# Mutating a helical minibinder against Csm2

The binder covered a helical surface of the CRISPR system Cms protein Csm2 from Eubacteriales. Leucine, valine and tyrosine side chains ran along the middle of this patch, with charged residues around its edges. The starting design, a 65-residue minibinder, lay against it with its first two helices.

Target sequence: MKLTEENYVEIAEQVIKKLHEEKNQKGQPIGIVTTSKIRNLLSMTANIYNDVVNTKSEHLSNEVIGRINYLKLRFVYEAGREQKVKRLVETAQILQCLDAIKGSRSQYILFSRYMEALVAYRKFYEKDE

Starting binder sequence: ESSESELIRRLLKLARRVYRRAKKKGDKEMMDDVRAMFAAFIEKFKDHDGDDLENIKEALKEFTQ

Co-folded model of the target and the binder:
Amino acid sequence: MKLTEENYVEIAEQVIKKLHEEKNQKGQPIGIVTTSKIRNLLSMTANIYNDVVNTKSEHLSNEVIGRINYLKLRFVYEAGREQKVKRLVETAQILQCLDAIKGSRSQYILFSRYMEALVAYRKFYEKDE
Amino acid sequence: ESSESELIRRLLKLARRVYRRAKKKGDKEMMDDVRAMFAAFIEKFKDHDGDDLENIKEALKEFTQ
């Protein structure tokens, strides 16, 4: 999925609404991963984000591209450890969004903002216990 | 086929790419992180039968050479 300045906020809300509304086979709400966990997932982007915003070139360096590949690996790993993270990663198409970056500075920044929007909407729609 | 098996296949492909690049560049911290991820996955899945666990174990052997 390729994010745009015009669509990433709306997509983030649609993702969170879907996760909020999903129910198990017994008709019980499944729930969204906790605010603490989704913020932890967002924080995984932070070190790369700082380097990316300090770069003037639209084409990211091979070093940064390698770190984005590591970030993809981290998302797959976290999804494999926790079912609610897997639901978030799949529904938000996080791996597809990361694949669509293709070394673009602007696309990585949009991905980071998309993650921020997911956190904001998660806090809006569900309360932690 | 299953979404869990698809995630494991993607994990294996990404991990090999990340590890091989890290090894070529001498990035020992990232190599260690990949190893730690796979060790944690083996521990999580140690009681499961199937090809997925064996594939994870085989990848870890590659990463420890």

In the starting model, Leu7, Leu11, Leu14, Ala15 and Val18 of binder helix 1 followed a strip of the target that included Tyr70, Leu73, Val76, Tyr77 and Ala79. Helix 2 lay alongside, with Met30, Asp33, Met37, Phe41 and Lys44 spanning the target from Tyr70 to Arg81. At opposite ends of the site, binder Ser3 hydrogen-bonded to target Lys86, and binder Arg21 to the backbone of target Asn62.

All structures and binding outcomes here are predictions, with no experimental measurements behind them. Each variant was made from the current lead, meaning the best design up to that point, and compared with it.

## Phe41 to Met

Changing binder Phe41 to Met sharply reduced predicted binding. The phenylalanine, on helix 2, had rested against target Tyr77, Gly80 and Arg81, and the variant could not be placed on the target with confidence. A glycine leaves the helix backbone exposed, offering a flat spot for a ring to cover. In this starting sequence, a flexible methionine may have covered it less well.

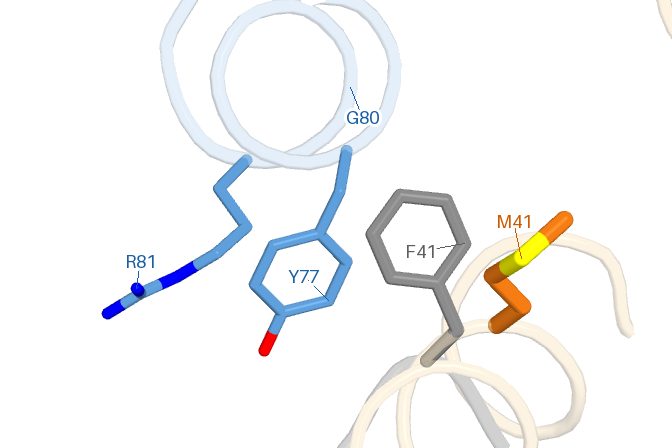
Binder Phe41 to Met near target Tyr77, Gly80 and Arg81, with the old side chain in gray, the new one in orange and target residues in blue. Dashes in these pictures mark polar contacts in a single prediction; the text goes by what most predictions agree on, which may be fewer bonds.

## Met30 to Ala

The mutation of Met30 to Ala was strongly disfavored by the calculation. Binder Met30, early in helix 2, had packed against target Tyr70, and no reliable binding mode emerged without it. Methionine can mold itself to an aromatic ring, whereas the single methyl group of alanine probably fell short of the tyrosine.

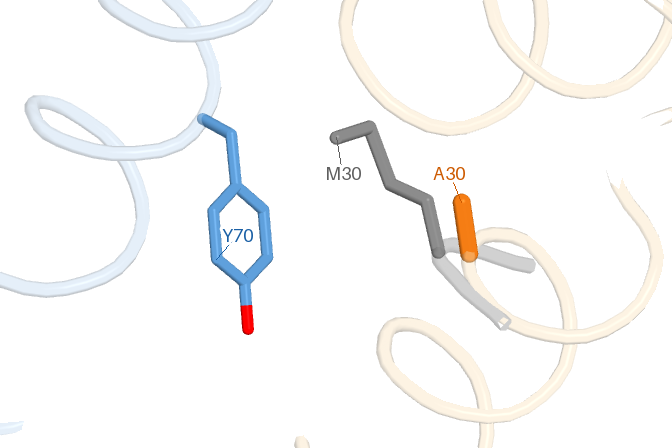
Binder Met30 to Ala beside target Tyr70, with the variant superimposed on the earlier design's pose.

## Phe41 to Glu

Computed binding went down steeply when binder Phe41 was changed to Glu. The ring's packing on target Tyr77, Gly80 and Arg81 gave way to an uncertain pose. Glutamate might in principle have paired with Arg81, but removing water from a carboxylate to set it against Tyr77 and Gly80 was likely too costly. The starting design remained the current lead.

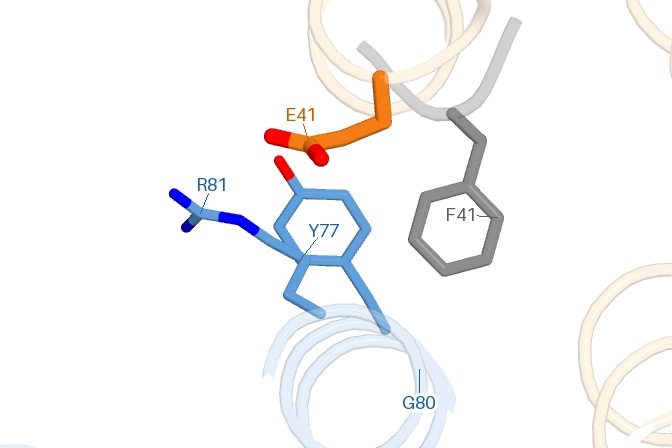
Binder Phe41 to Glu, overlaid on the earlier design's pose, with target Tyr77, Gly80 and Arg81.

## Ile8 to Leu

Predicted binding was improved by mutating Ile8 to Leu, and this variant became the current lead. Neither side chain at this helix 1 position made a lasting contact with the target, and binder Phe41 lost its contact with target Arg81, so the contacts did not explain the gain. Leucine suits a helix better than the beta-branched isoleucine and may have steadied the binder itself.

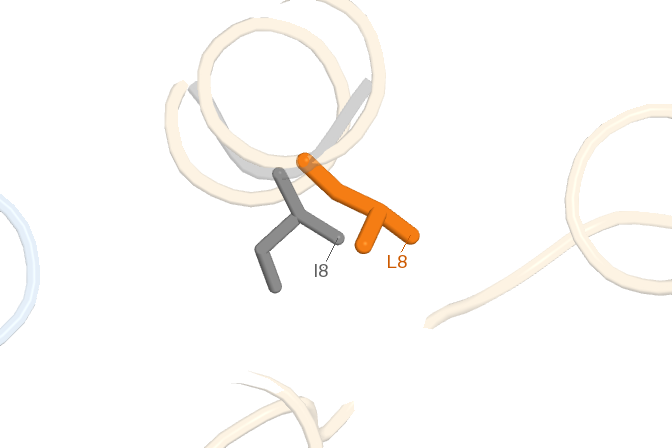
Binder Ile8 to Leu, with no target residue near enough to be drawn.

## Leu14 to Phe

Changing Leu14 to Phe was predicted to be highly deleterious. The leucine, midway along binder helix 1, had fitted against target Lys72 and Leu73; with phenylalanine, the model no longer settled on a trustworthy complex. Both residues are hydrophobic, so shape was the likely problem, with too little room for a rigid ring between the two helices.

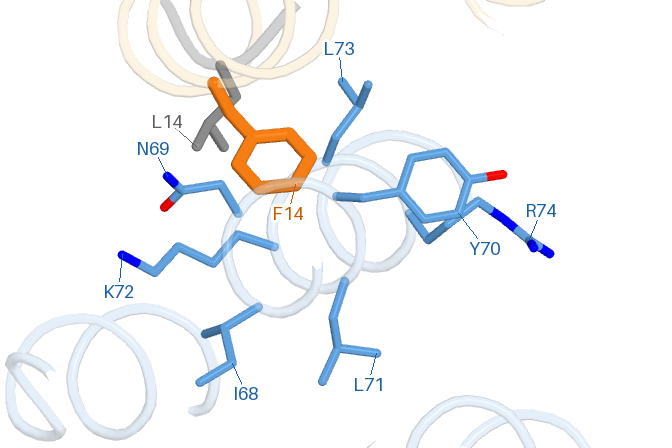
Binder Leu14 to Phe, superimposed on the earlier design's pose, beside target residues Ile68 through Arg74.

## Leu11 to Phe

Predicted affinity increased with the mutation of Leu11 to Phe, which was carried forward along with Leu8. The new ring on binder helix 1 touched the same target residues as the leucine had: Leu73, Val76 and Tyr77. Binder Leu7 also picked up a contact with target Val76 relative to the preceding lead. The larger side chain probably filled this hollow more completely, only one helical turn from the position where the same substitution had been so costly.

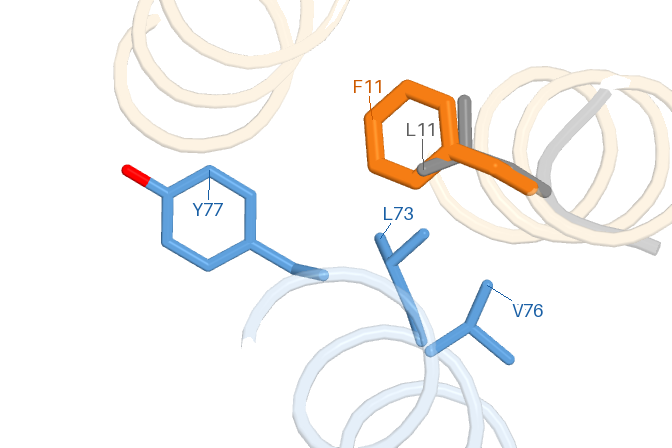
Binder Leu11 to Phe against target Leu73, Val76 and Tyr77.

## Ala15 to Ile

The calculation disfavored Ala15 to Ile. Both side chains on binder helix 1 contacted target Leu73, but the surroundings shifted. Binder Leu14 gained a contact with target Val76, while binder Val18 lost target Asn69 and binder Asp33 lost a hydrogen bond to target Tyr70. Alanine already reached Leu73, so the extra bulk may simply have nudged the binder out of its seat.

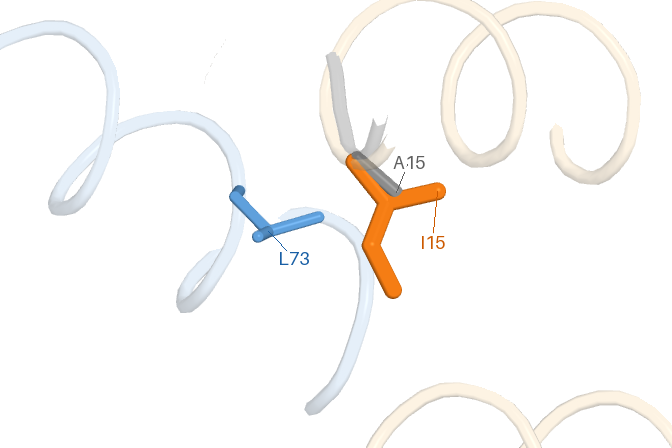
Binder Ala15 to Ile next to target Leu73.

## Met37 to Gln

Mutating Met37 to Gln caused a large drop in computed binding. In the current lead, this methionine in the middle of binder helix 2 lay against target Leu73, Arg74 and Tyr77, whereas glutamine kept only Tyr77. The two side chains are similar in length, which pointed to polarity as the cause: an amide needs hydrogen-bond partners that a leucine surface cannot supply.

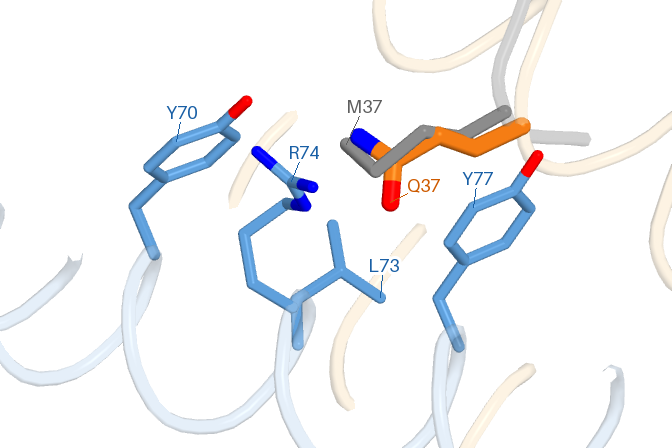
Binder Met37 to Gln among target Tyr70, Leu73, Arg74 and Tyr77.

## Arg10 to Thr and Phe41 to Met

Together, Arg10 to Thr and Phe41 to Met were predicted to be beneficial, and the double variant became the current lead. On binder helix 1, Arg10 had packed on target Val76 and Leu95 and formed a salt bridge with target Asp99; threonine retained only Val76. On helix 2, Phe41 had touched target Val76, Tyr77 and Gly80, and methionine kept the last two. Nearby, binder Lys44 gained a contact with target Arg81, and binder Phe45 with target Gly80.

The slimmer methionine may have let the end of helix 2 settle closer, but neither mutation could be credited separately. Met41 had been strongly disfavored in the starting sequence, so its effect appeared to depend on Thr10, on the Leu8 and Phe11 acquired since, or on some combination of them.

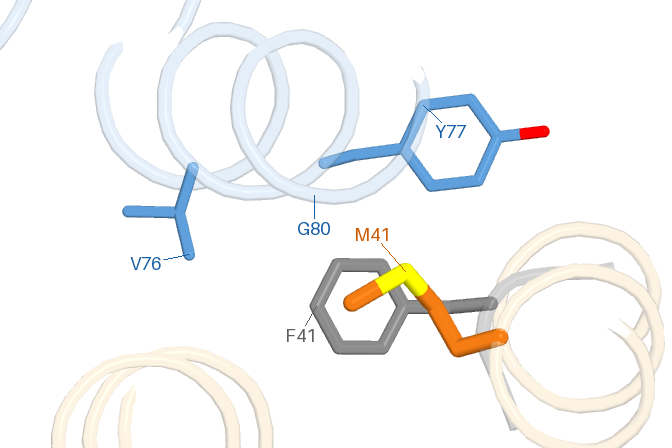
Binder Phe41 to Met, one of the two mutations, with target Val76, Tyr77 and Gly80.

## Ser3 to Asn

Predicted affinity decreased sharply when Ser3 was changed to Asn. The serine, at the start of binder helix 1, had hydrogen-bonded to target Lys86, which asparagine only grazed. Binder Lys44 also lost its contact with target Arg81. Although asparagine can accept hydrogen bonds too, its longer side chain probably put the oxygen in the wrong place.

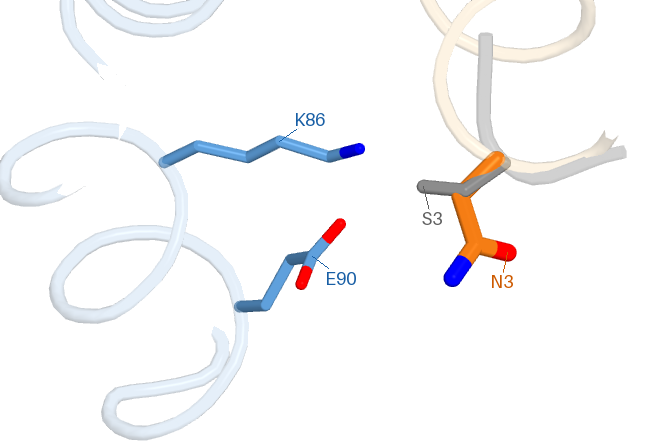
Binder Ser3 to Asn near target Lys86 and Glu90.

## Ala40 to Val and Phe45 to Tyr

The combination of Ala40 to Val and Phe45 to Tyr, both on binder helix 2, reduced predicted binding. Valine kept the alanine's contact with target Tyr77 and added target Arg81. Tyrosine exchanged the phenylalanine's packing on target Gly80 for a hydrogen bond to that residue's backbone. Binder Lys44 also reached Gly80, but binder Met37 lost target Tyr70. The new contacts evidently did not bring a better overall fit, though this variant could not show which mutation was responsible.

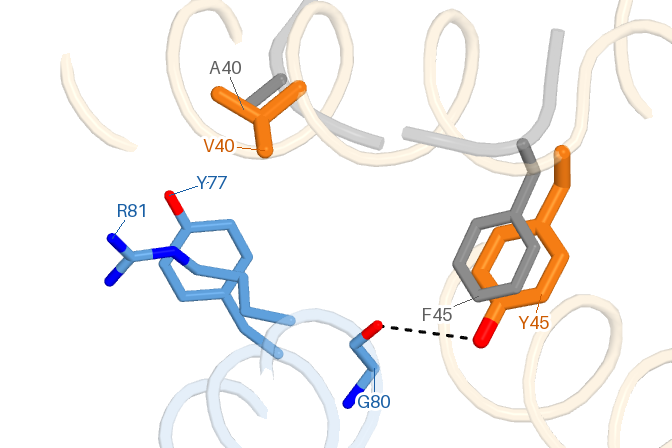
Binder Ala40 to Val and Phe45 to Tyr, with target Tyr77, Gly80 and Arg81.

## Ala40 to Val

Computed binding went down with Ala40 to Val alone. The valine again touched target Arg81 as well as Tyr77, while binder Met37 lost target Tyr70 and binder Leu7 lost target Lys86. Losses at both ends of the site suggested that the branched side chain acted as a wedge where alanine had allowed a close approach.

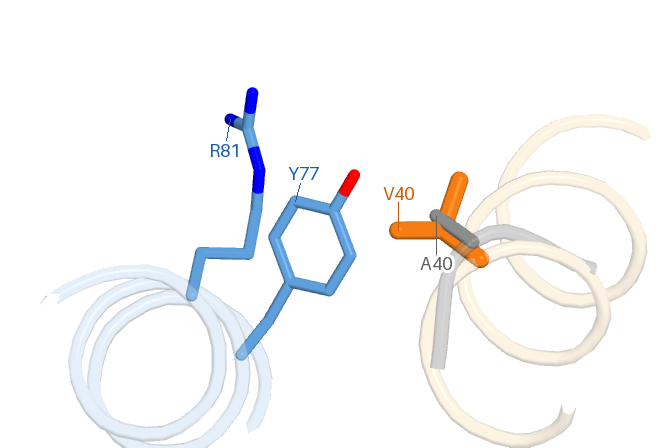
Binder Ala40 to Val beside target Tyr77 and Arg81.

## Met31 to Gln

The mutation of Met31 to Gln was predicted to be neutral, and it was not carried forward. Neither residue at this position on binder helix 2 touched the target consistently. The exchange that had been so damaging at Met37 was tolerated here, presumably because the amide stayed out of the interface.

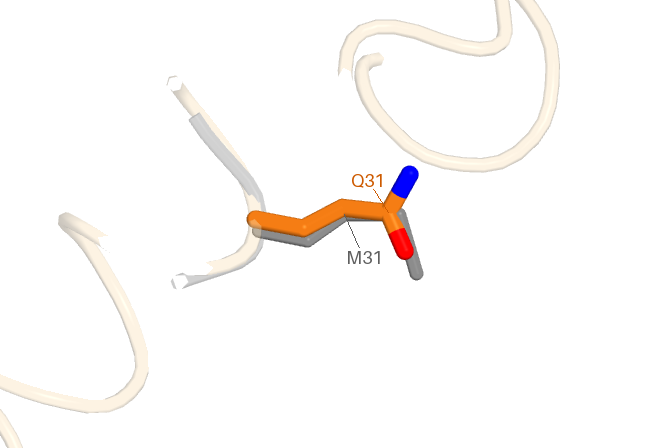
Binder Met31 to Gln, with no target residue close enough to appear.

## Phe45 to Tyr

On its own, Phe45 to Tyr lowered predicted affinity. The binder's phenylalanine had lain against target Gly80, but the tyrosine hardly reached it and lacked the backbone hydrogen bond seen alongside Val40. Binder Leu7 also lost target Lys86. With or without that bond, the added hydroxyl seemed to suit this spot less well than a plain ring.

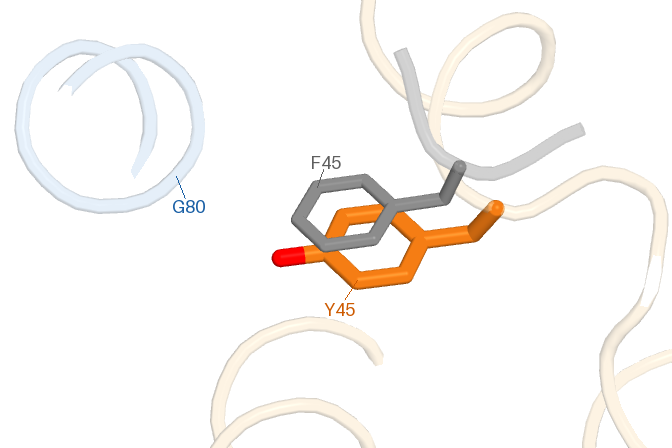
Binder Phe45 to Tyr near target Gly80.

## Leu7 to Thr and Phe11 to Leu

The calculation strongly disfavored Leu7 to Thr combined with Phe11 to Leu. On binder helix 1, Leu7 had covered target Ala79, Gly80 and Lys86, and Phe11 had covered target Leu73, Val76 and Tyr77. The variant yielded no dependable pose. Shrinking neighboring hydrophobic residues, and making one partly polar, likely removed too much packing. Leu11 had supported a complex in earlier designs, which cast suspicion on Thr7, but that mutation was not tested alone.

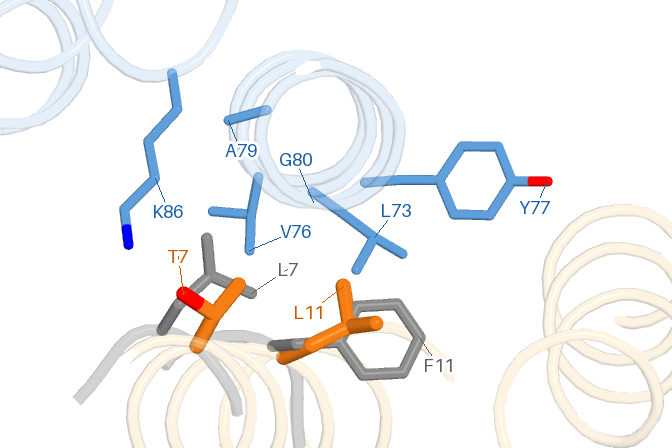
Binder Leu7 to Thr and Phe11 to Leu, with target Leu73, Val76, Tyr77, Ala79, Gly80 and Lys86.

## Arg17 to Ile

Predicted binding was reduced by Arg17 to Ile. The arginine on binder helix 1 had sat close to the like charge of target Lys72, whereas isoleucine merely brushed target Asn69. Any relief from repulsion came with losses on helix 2, where binder Met37, Lys44 and Phe45 lost target Tyr70, Arg81 and Gly80, respectively. Why the effect reached so far was unclear.

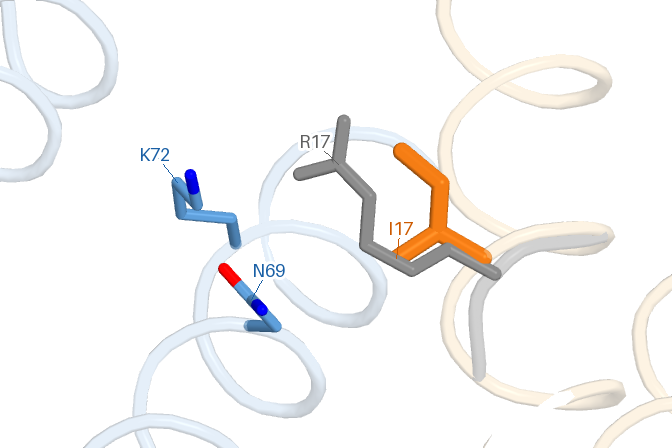
Binder Arg17 to Ile near target Asn69 and Lys72.

## Arg17 to Ile and Ala59 to Ser

With Arg17 to Ile and Ala59 to Ser together, predicted binding was essentially unchanged, and the current lead was retained. Binder Ile17 again removed the charge near target Lys72 and made only glancing contact with target Asn69. Position 59, on binder helix 3, had no stable target contact as either alanine or serine. Ser59 appeared to offset the cost of Ile17, but its contacts offered no explanation.

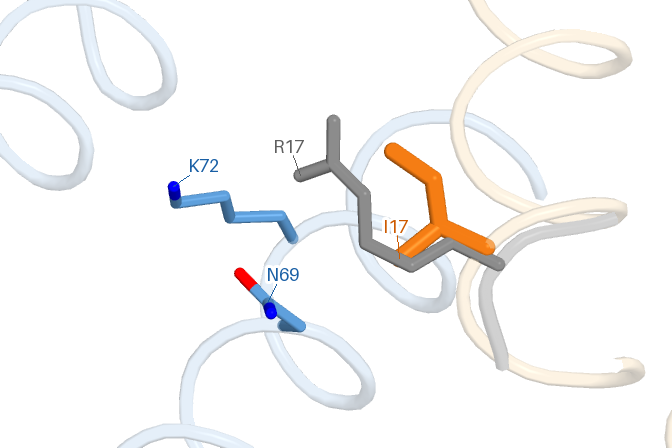
Binder Arg17 to Ile, one of the two mutations, with target Asn69 and Lys72.

## Arg21 to Ala

Changing Arg21 to Ala was predicted to be deleterious. In the current lead, this arginine late in binder helix 1 formed a salt bridge with target Glu63 and packed on target Gly66. Alanine reached neither. Binder Lys25 also lost its salt bridge to Glu63, and binder Met37 lost target Tyr70, suggesting that the arginine had helped hold this end of the interface in place.

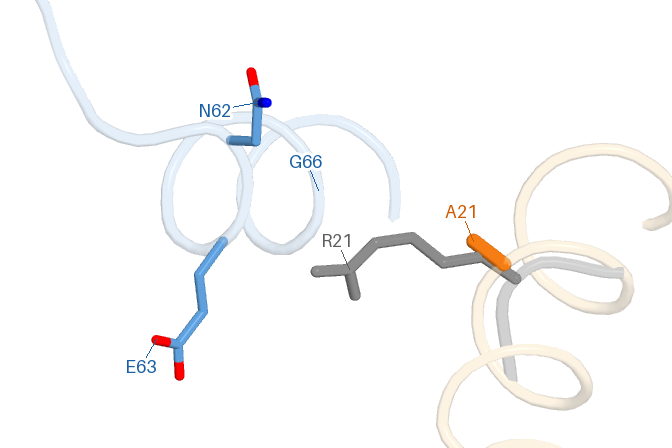
Binder Arg21 to Ala near target Asn62, Glu63 and Gly66.

## The final design

The best design overall carried Ile8 to Leu, Arg10 to Thr, Leu11 to Phe and Phe41 to Met. Its computed binding was far above that of the starting design, and its interface was modelled with confidence.

Final binder sequence: ESSESELLRTFLKLARRVYRRAKKKGDKEMMDDVRAMFAAMIEKFKDHDGDDLENIKEALKEFTQ

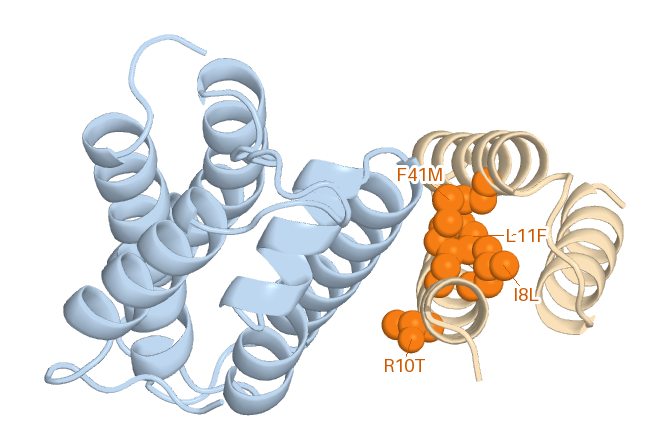
The whole final complex, with the target in pale blue, the binder in pale orange and the side chains that differ from the start as orange spheres.

## What this target wants from a binder

The predictions favored a closely fitted hydrophobic face over target Tyr70, Leu73, Val76, Tyr77 and Gly80. On binder helix 1, this meant an aromatic ring at position 11 and leucine at 14, flanked by Leu7 and Val18. On helix 2, it meant long nonpolar side chains at 30 and 37 and phenylalanine at 45. Position 41 suited a hydrophobic residue, with methionine favored only in the company of Leu8, Thr10 and Phe11. Small alanines were preferred at 15 and 40, where they already touched the target.

At the edges, the calculations favored specific polar partners: binder Ser3 for target Lys86, and binder Arg21, accompanied by Lys25, for target Glu63. They argued against polar or charged groups at binder positions 37 and 41, extra bulk at 14, 15 and 40, a hydroxyl on the ring at 45, and cutting back the side chains at 21 and 30. Neither an added hydrogen bond nor the removal of a like charge was enough to improve predicted binding in the variants that offered them.